Tuning a nanobody against a bacterial acyl carrier protein

The site on this bacterial acyl carrier protein posed a problem of mixed chemistry. Charged, polar and greasy side chains sat close together across its helices and loops, so a binder had to cover apolar surface without stranding polar groups away from water.

Target sequence: MTKEELEEWIVQRVARELSVPPDHIDVSIPLAGLGLDSAQAVALTGELEDLLKRRISPTVVYEHPTISRLAAHLAAVEEPEPGR

Starting nanobody (VHH): QVQLVESGGGLVQAGGSLKVSCAASGRTSGIIETAWFRQAPGKEREFVSGINWSGKTNYADSVKGRFTISRDNTKNTVSLQMDSLKPEDTAVYYCAAIVNTAEDPDDKDYDTYWGQGTQVTVSS

Predicted starting complex, target first:
């Protein structure tokens, strides 16, 4: 999926969780600042694993905490680079 | 900008209690969430508990009812009280904080800071 497709998917998912319209979701604000707690953010990584059919570390939402940065990271790499 | 230092780890018998603390220093006013993760040898780091800017708390299912997260804003400290400890709770416990580091309120410059960890060992 492209960054834009992932970003839209995450926006829709977060909007449903928070019961707000998707256009109220600012992709440049961390999930915590949008009102998701840590458990909801980690659960999102599990749903992204199912969507993308690959393992995703639960720390990724802390390493790339905004929707825009998370989507960019997930779109850029299908597998982790060795030696990073 | 922000430094996190965990403390309070140690060795405890199964069924016992321990309190770990995460002290934040530097530009702590930008912290919007603090969470505890843990990592046992050979396992992935896993979420334990979090507390956000509004004081809302959350817990992994494996620790609900046994662990309590709390925050002291006057000391910039987030603590995790761990009761009824089990050998499977043995891990290095890490705190992490999501921080807005921008000086201009219209800028969005978020970073995540991690502590170095504190070892908790639960023997049976």
């Amino acid at each position: 999926m492209t960054k834009e497709e992932l970003e839209e998917w995450i926006v829709q998912r977060v909007a449903r969780e928070l019961s707000v319209p998707p256009d109220h979701i600012d992709v440049s604000i961390p999930l915590a600042g949008l009102g998701l707690d840590s458990a909801q953010a980690v659960a999102l990584t599990g749903e992204l694993e199912d969507l993308l059919k690959r393992r995703i570390s639960p720390t990724v939402v802390y390493e790339h905490p905004t929707i825009s940065r998370l989507a960019a990271h997930l779109a850029a790499v299908e597998e982790p680079e060795p030696g990073r | 900008q922000v430094q996190l230092v965990e403390s309070g780890g140690g060795l405890v018998q199964a069924g016992g209690s321990l309190k770990v603390s995460c002290a934040a220093s530097g530009r702590t006013s930008g912290i919007i969430e603090t969470a505890w993760f843990r990592q046992a040898p050979g396992k992935e780091r896993e979420f334990v508990s979090g507390i956000n800017w509004s004081g809302k708390t959350n817990y992994a299912d494996s620790v609900k009812g046994r662990f309590t997260i709390s925050r002291d804003n006057t000391k910039n400290t987030v603590s995790l009280q761990m009761d009824s400890l089990k050998p499977e709770d043995t891990a290095v416990y890490y705190c992490a904080a999501i921080v807005n580091t921008a000086e201009d309120p219209d800028d969005k410059d978020y970073d995540t800071y991690w502590g170095q960890g504190t070892q908790v060992t639960v023997s049976s």

Numbering runs sequentially along each chain and follows no antibody scheme. Every structure, and every call on whether binding rose, fell or held, was computed rather than measured. A script chose the swaps, and each variant was built on and compared with the best design up to that point, called the reference. The first reference was the starting nanobody, which could not be placed reliably on the target.

1. W53Y, in CDR2, was predicted to roughly match the reference. The swap traded an indole for a smaller phenol, and the binder's Tyr53 made no consistent contact with the target. With no reliable pose for Trp53 to compare against, this suggested only that either ring was tolerated. The starting design remained the reference.

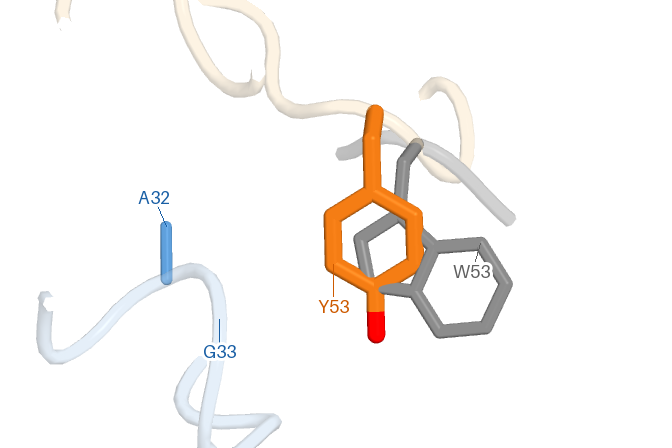
W53Y near target Ala32 and Gly33, with the old side chain in gray, the new one in orange and target residues in blue. Dashes in these pictures mark polar contacts in a single prediction; the text follows the consensus of the predictions, so the two can differ.

2. T112L, in CDR3, was expected to lower affinity for the target. A small hydroxyl-bearing side chain became a larger, purely greasy one. Neither version gave a trustworthy pose, so a preference for polarity or small size here was only an inference. The swap was dropped.

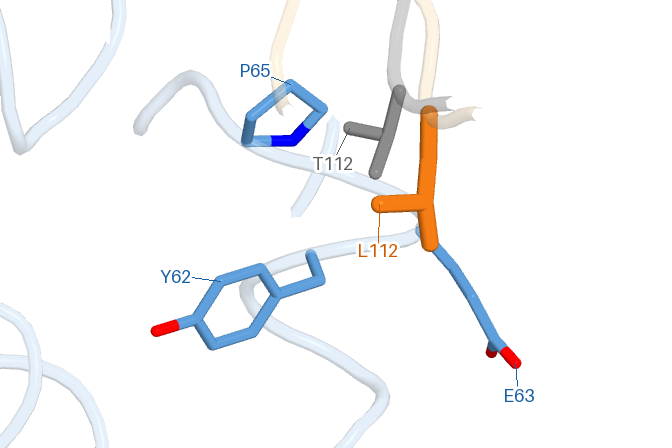
T112L beside target Tyr62, Glu63 and Pro65.

3. Swapping in A96K, at the base of CDR3, left a weaker predicted binder, and alanine stayed. No dependable contacts were available to explain it. A long, charged lysine may simply have been hard to accommodate where only a methyl group had been.

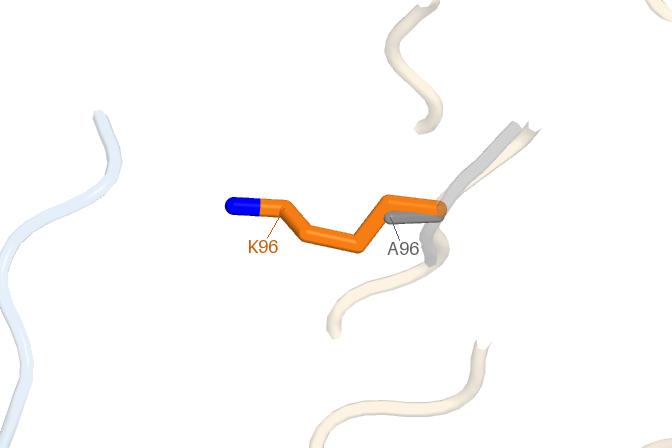
A96K, with the old binder laid onto the new pose and no target residue close enough to draw.

4. For I98F, in CDR3, predicted affinity diminished versus the reference. The position stayed hydrophobic, but a branched side chain became a broad, flat ring. That pointed to size or shape as the trouble, although the complex was too uncertain to show a clash. The binder kept Ile98.

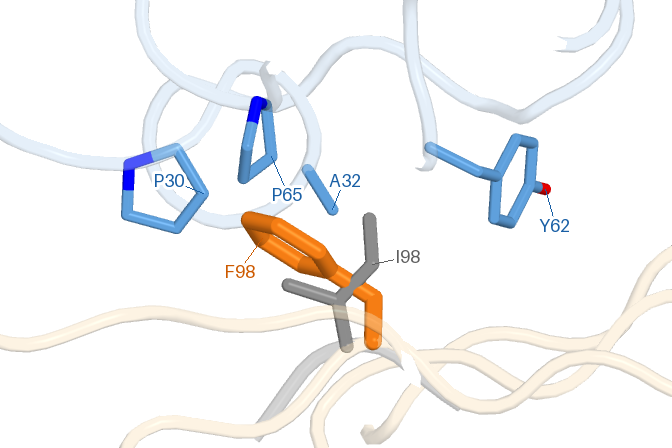
I98F among target Pro30, Ala32, Tyr62 and Pro65.

5. G50H, at the start of CDR2, underperformed the reference in the prediction and was discarded. Glycine takes up almost no room, so an imidazole could have crowded either the target or neighbouring binder residues. The pose remained unresolved and could not distinguish these possibilities.

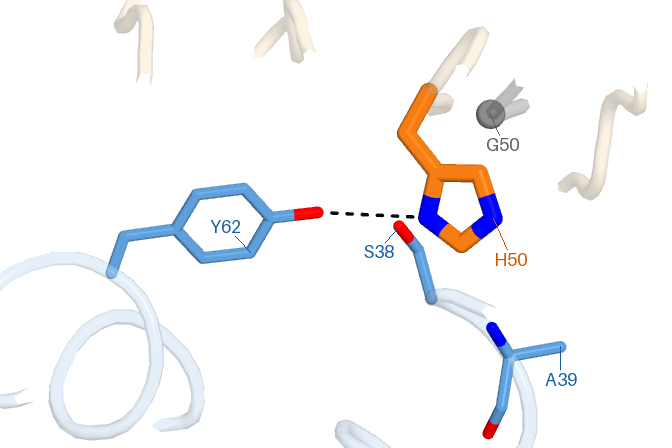
G50H near target Ser38, Ala39 and Tyr62.

6. Y110S, in CDR3, was expected to reduce affinity. Serine preserved a hydroxyl but gave up the aromatic ring and most of the reach. Lost packing surface was a plausible cause, with no reliable contacts to confirm it, and the binder's Tyr110 stayed.

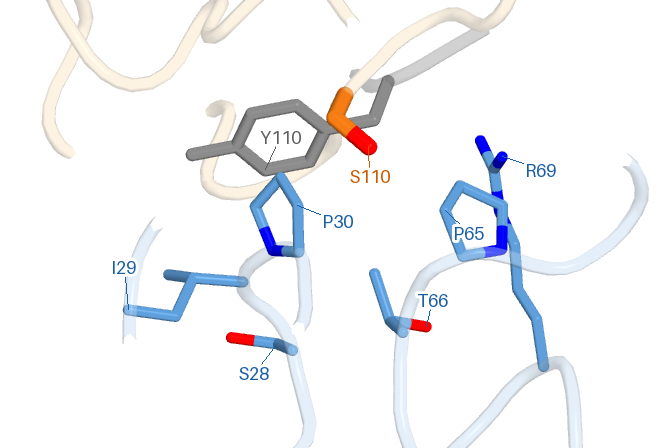
Y110S with target Ile29, Pro30, Pro65 and Arg69 among the surrounding residues.

7. Swapping in T112S left the nanobody about as good a predicted binder as before, still without a settled pose. Serine kept the hydroxyl of threonine and shed its methyl group. Taken with the leucine result, this suggested that the methyl was dispensable and that something small and polar suited this CDR3 position. The reference did not change.

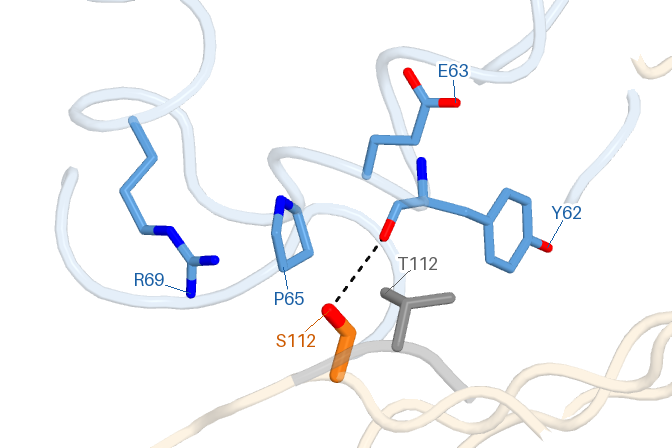
T112S near target Tyr62, Glu63, Pro65 and Arg69.

8. With I98Y, computed affinity fell below that of the reference, and the swap was rejected. The binding geometry was again uncertain. Both phenylalanine and tyrosine had now lost to isoleucine at this CDR3 position, which made the ring a likelier culprit than the added hydroxyl.

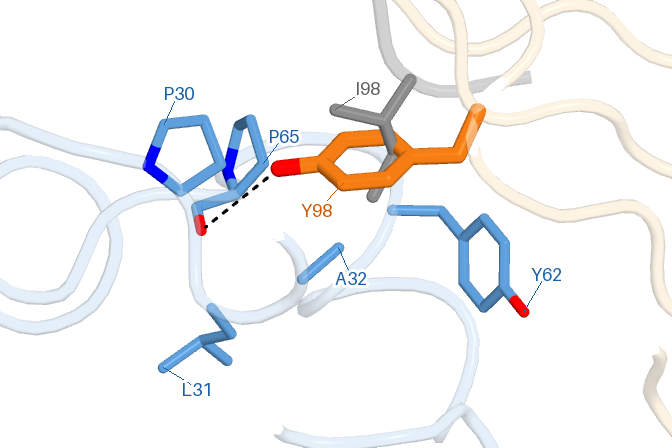
I98Y among target Pro30, Leu31, Ala32, Tyr62 and Pro65.

9. N58K, in CDR2, was predicted to underperform the reference and was not kept. A positive charge might seem a natural fit for an acidic target, but lysine helps mainly when its tip reaches a partner and its long chain has room. No credible pose emerged to show whether either condition was met.

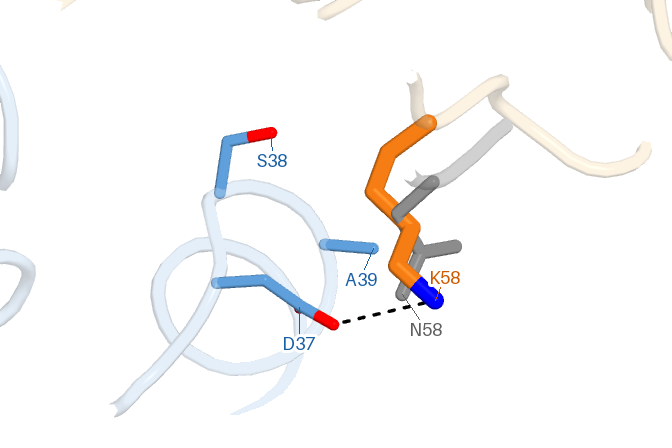
N58K beside target Asp37, Ser38 and Ala39.

10. N58S+T112N was expected to raise affinity for the target, and the pair became the new reference. Where the old residues had offered no interpretable contacts, there was now a defined interface. In CDR2, the binder's Ser58 lay against target Asp37 and hydrogen bonded to the backbone of target Ser38 and Ala39. In CDR3, Asn112 rested on target Tyr62 and Glu63. A short hydroxyl side chain can reach backbone groups while letting two surfaces sit close, which might also explain why lysine had fared poorly. Neither swap was tested alone, so the credit belonged to the pair.

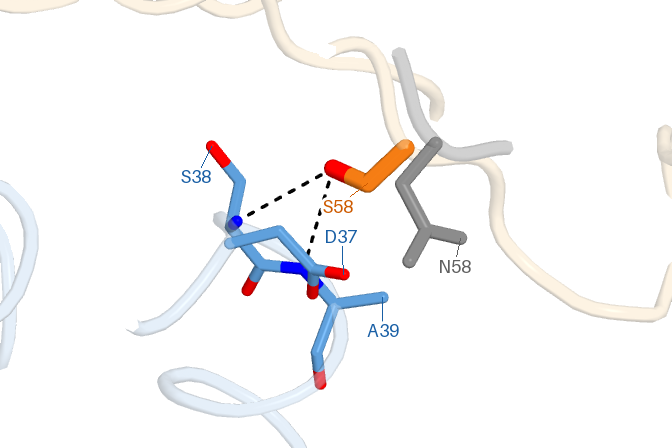
N58S with target Asp37, Ser38 and Ala39.

11. Swapping in A96I gave a stronger predicted binder, which was carried forward. The binder's Ala96 had already touched target Tyr62, and Ile96 met the same residue with more hydrocarbon surface. An apolar side chain plausibly suited that ring better than the lysine tried earlier. The effect may also have been indirect, because the binder's Trp114 gained a hydrogen bond to target Glu63, while its Glu33 lost contact with target Ala32.

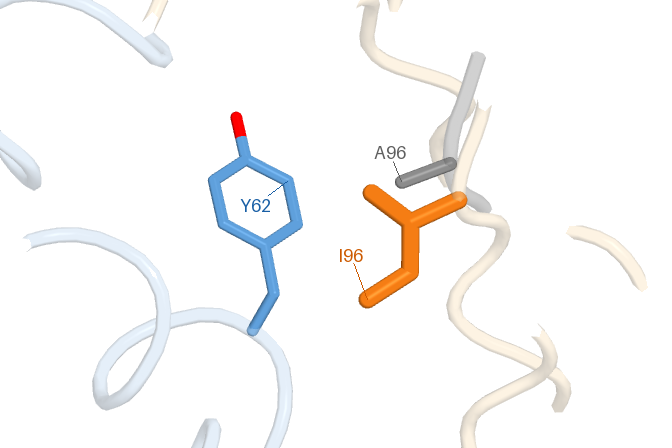
A96I next to target Tyr62.

12. For E33D, in CDR1, predicted affinity improved over the reference, and the swap was kept. The binder's Glu33 had hydrogen bonded to target Ser38 and Tyr62 and leaned against that tyrosine. Asp33, shorter by a methylene, stayed against target Tyr62 and recovered the contact with target Ala32, but showed neither hydrogen bond. A more compact acid may have fitted better, though the contacts did not fully explain a gain that came with lost hydrogen bonds.

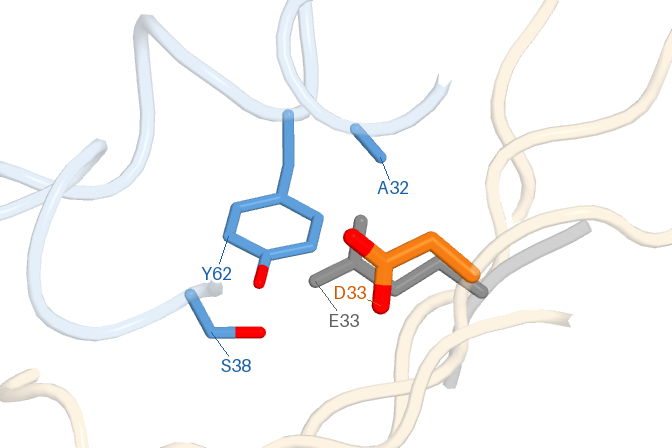
E33D among target Ala32, Ser38 and Tyr62.

13. D33N+A35L, both in CDR1, fell far short of the reference in predicted binding and was discarded. The binder's Asp33 had sat against target Ala32 and Tyr62, and its Ala35 against the same tyrosine. After the swaps, the nanobody could no longer be placed with confidence. One change removed a charge and the other added considerable bulk beside the ring, and either or both could have been responsible.

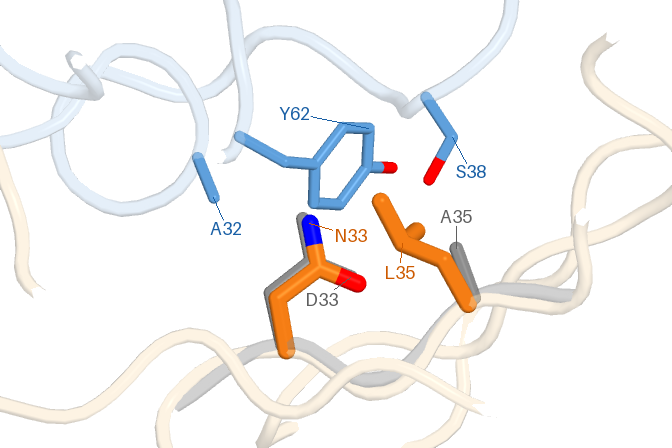
D33N+A35L laid onto the earlier design's pose, with target Ala32, Ser38 and Tyr62.

14. A35V was expected to lower affinity, so alanine was retained. The binder's Val35 still contacted target Tyr62, as Ala35 had. Elsewhere, the binder's Tyr110 picked up target Ile29 while its Asn112 lost target Glu63, as though the extra bulk had nudged the interface. Space at this CDR1 position seemed tight, which fitted the leucine result without clearing D33N of blame.

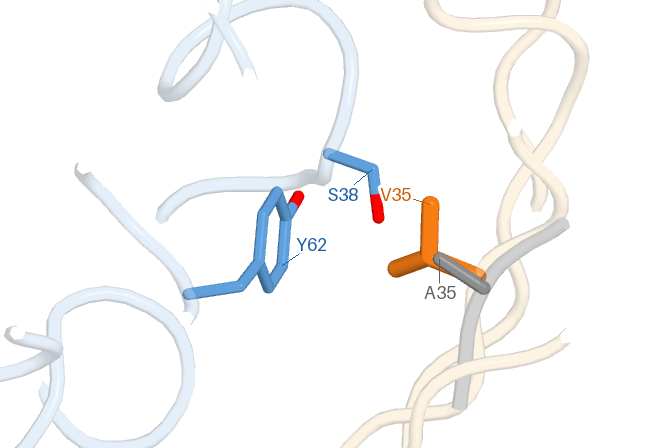
A35V beside target Ser38 and Tyr62.

15. Swapping in W53Y+K56R+I96A produced a stronger predicted binder, and all three changes entered the reference. In CDR2, Tyr53 only grazed target Ala32 and Gly33, as Trp53 had, and Arg56 preserved the packing and salt bridge that Lys56 had made with target Asp37. In CDR3, the restored Ala96 merely brushed target Tyr62, where isoleucine had made firmer contact. The binder's Asp33 also gained a hydrogen bond to target Ser38. Arginine was a tempting explanation, since its flat guanidinium pairs well with a carboxylate, but no variant isolated it. The result did show that the earlier gain from Ile96 had not made it indispensable.

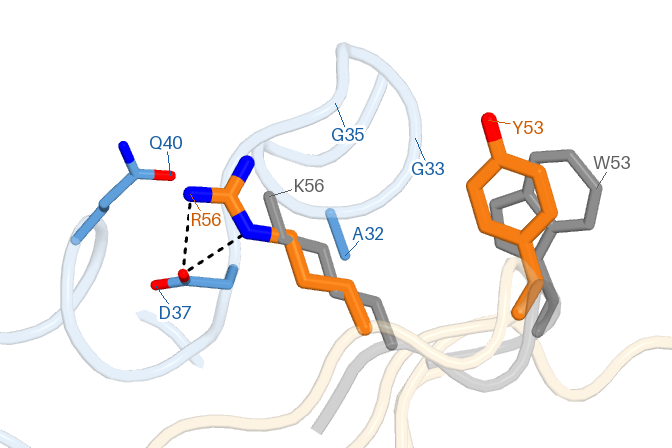
K56R and W53Y near target Ala32, Gly33, Gly35, Asp37 and Gln40.

16. With N52I, in CDR2, modelled affinity rose above that of the reference, and the swap was adopted. The binder's Asn52 had only skimmed target Leu36 and Asp37, whereas Ile52 settled against target Ala32 and Asp37. Framework Glu44 also came into contact with target Arg55. The likely benefit was replacing an amide that did little at the interface with a shape that filled the space. Even an aspartate offers carbon atoms to pack against, and this one already had the binder's Arg56 to answer its charge.

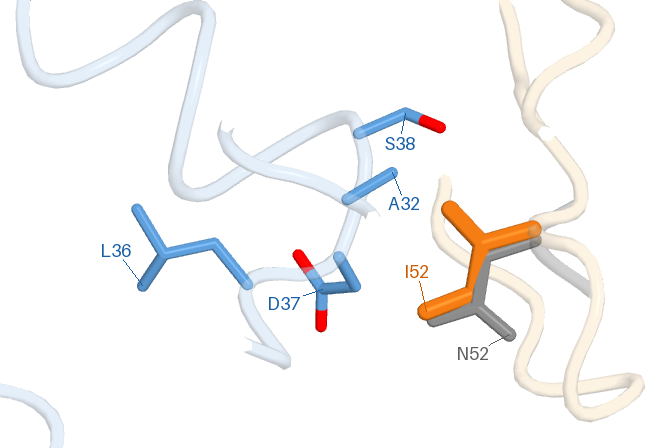
N52I among target Ala32, Leu36, Asp37 and Ser38.

17. D33Y+E103D was predicted to underperform the reference by a wide margin and was rejected. In CDR1, Asp33 had been nestled against target Ala32 and Tyr62, hydrogen bonding to target Ser38 and Tyr62. In CDR3, Glu103 had made no lasting contact. The variant lost any reliable pose. Forcing a large ring into the place of a small, well-connected acid was the likelier cause, although the two swaps were not separated.

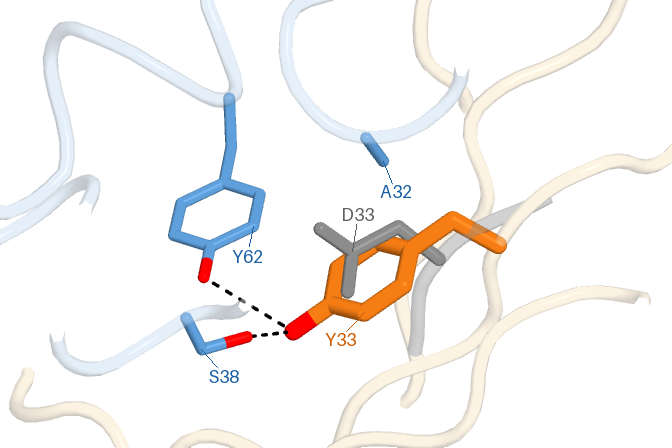
D33Y with target Ala32, Ser38 and Tyr62.

The best design overall was variant 16: QVQLVESGGGLVQAGGSLKVSCAASGRTSGIIDTAWFRQAPGKEREFVSGIIYSGRTSYADSVKGRFTISRDNTKNTVSLQMDSLKPEDTAVYYCAAIVNTAEDPDDKDYDNYWGQGTQVTVSS

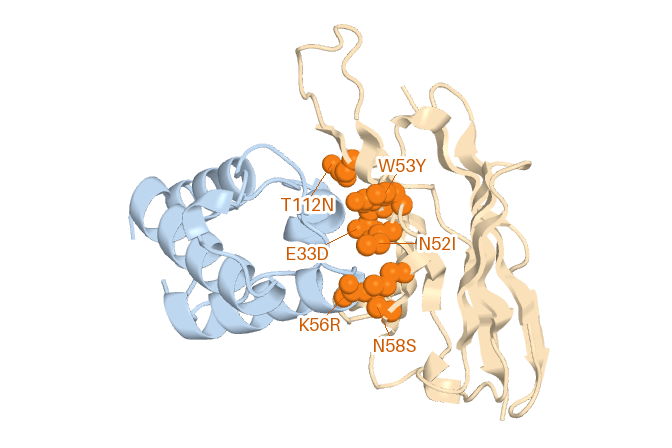
The whole final complex, with the target in pale blue, the binder in pale orange and the side chains that differ from the start as orange spheres.

This design carried E33D+N52I+W53Y+K56R+N58S+T112N. It was predicted to bind far better than the start, with a confidently modelled interface.

Above all, the predictions favored a close fit around target Tyr62, which was surrounded by the binder's Asp33, Ala35, Phe37, Ile98 and Asn112. On the binder, that meant a short acid at 33, a tiny side chain at 35, a branched aliphatic at 98 and a modest polar residue at 112. Around target Asp37, they favored the binder's Ile52 for packing, its Ser58 for hydrogen bonds to the nearby backbone, and its Arg56 for a salt bridge and a hydrogen bond to the backbone of target Gly35. Binder position 53 accepted either ring tried, and 96 accommodated alanine or isoleucine depending on the accompanying swaps.

Unchanged residues completed the modelled interface. The binder's Tyr110 covered target Ile29 and Pro30, its Ile32 also met that proline, and its Lys108 and Glu44 formed salt bridges with target Asp26 and Arg55, respectively. Framework Phe37, Arg45 and Trp114 gathered at target Thr59, while framework Phe47 lay on target Ser38, Ala39 and Val42. Of these binder residues, only Tyr110 was varied.

The predictions argued against extra bulk at binder positions 35 and 50, aromatics at 98, leucine at 112, lysine at 58 or 96, and trimming Tyr110 to serine, though most of those results came without a reliable pose. The largest predicted losses came from the two paired swaps that removed the binder's Asp33, so that short acid looked well worth keeping.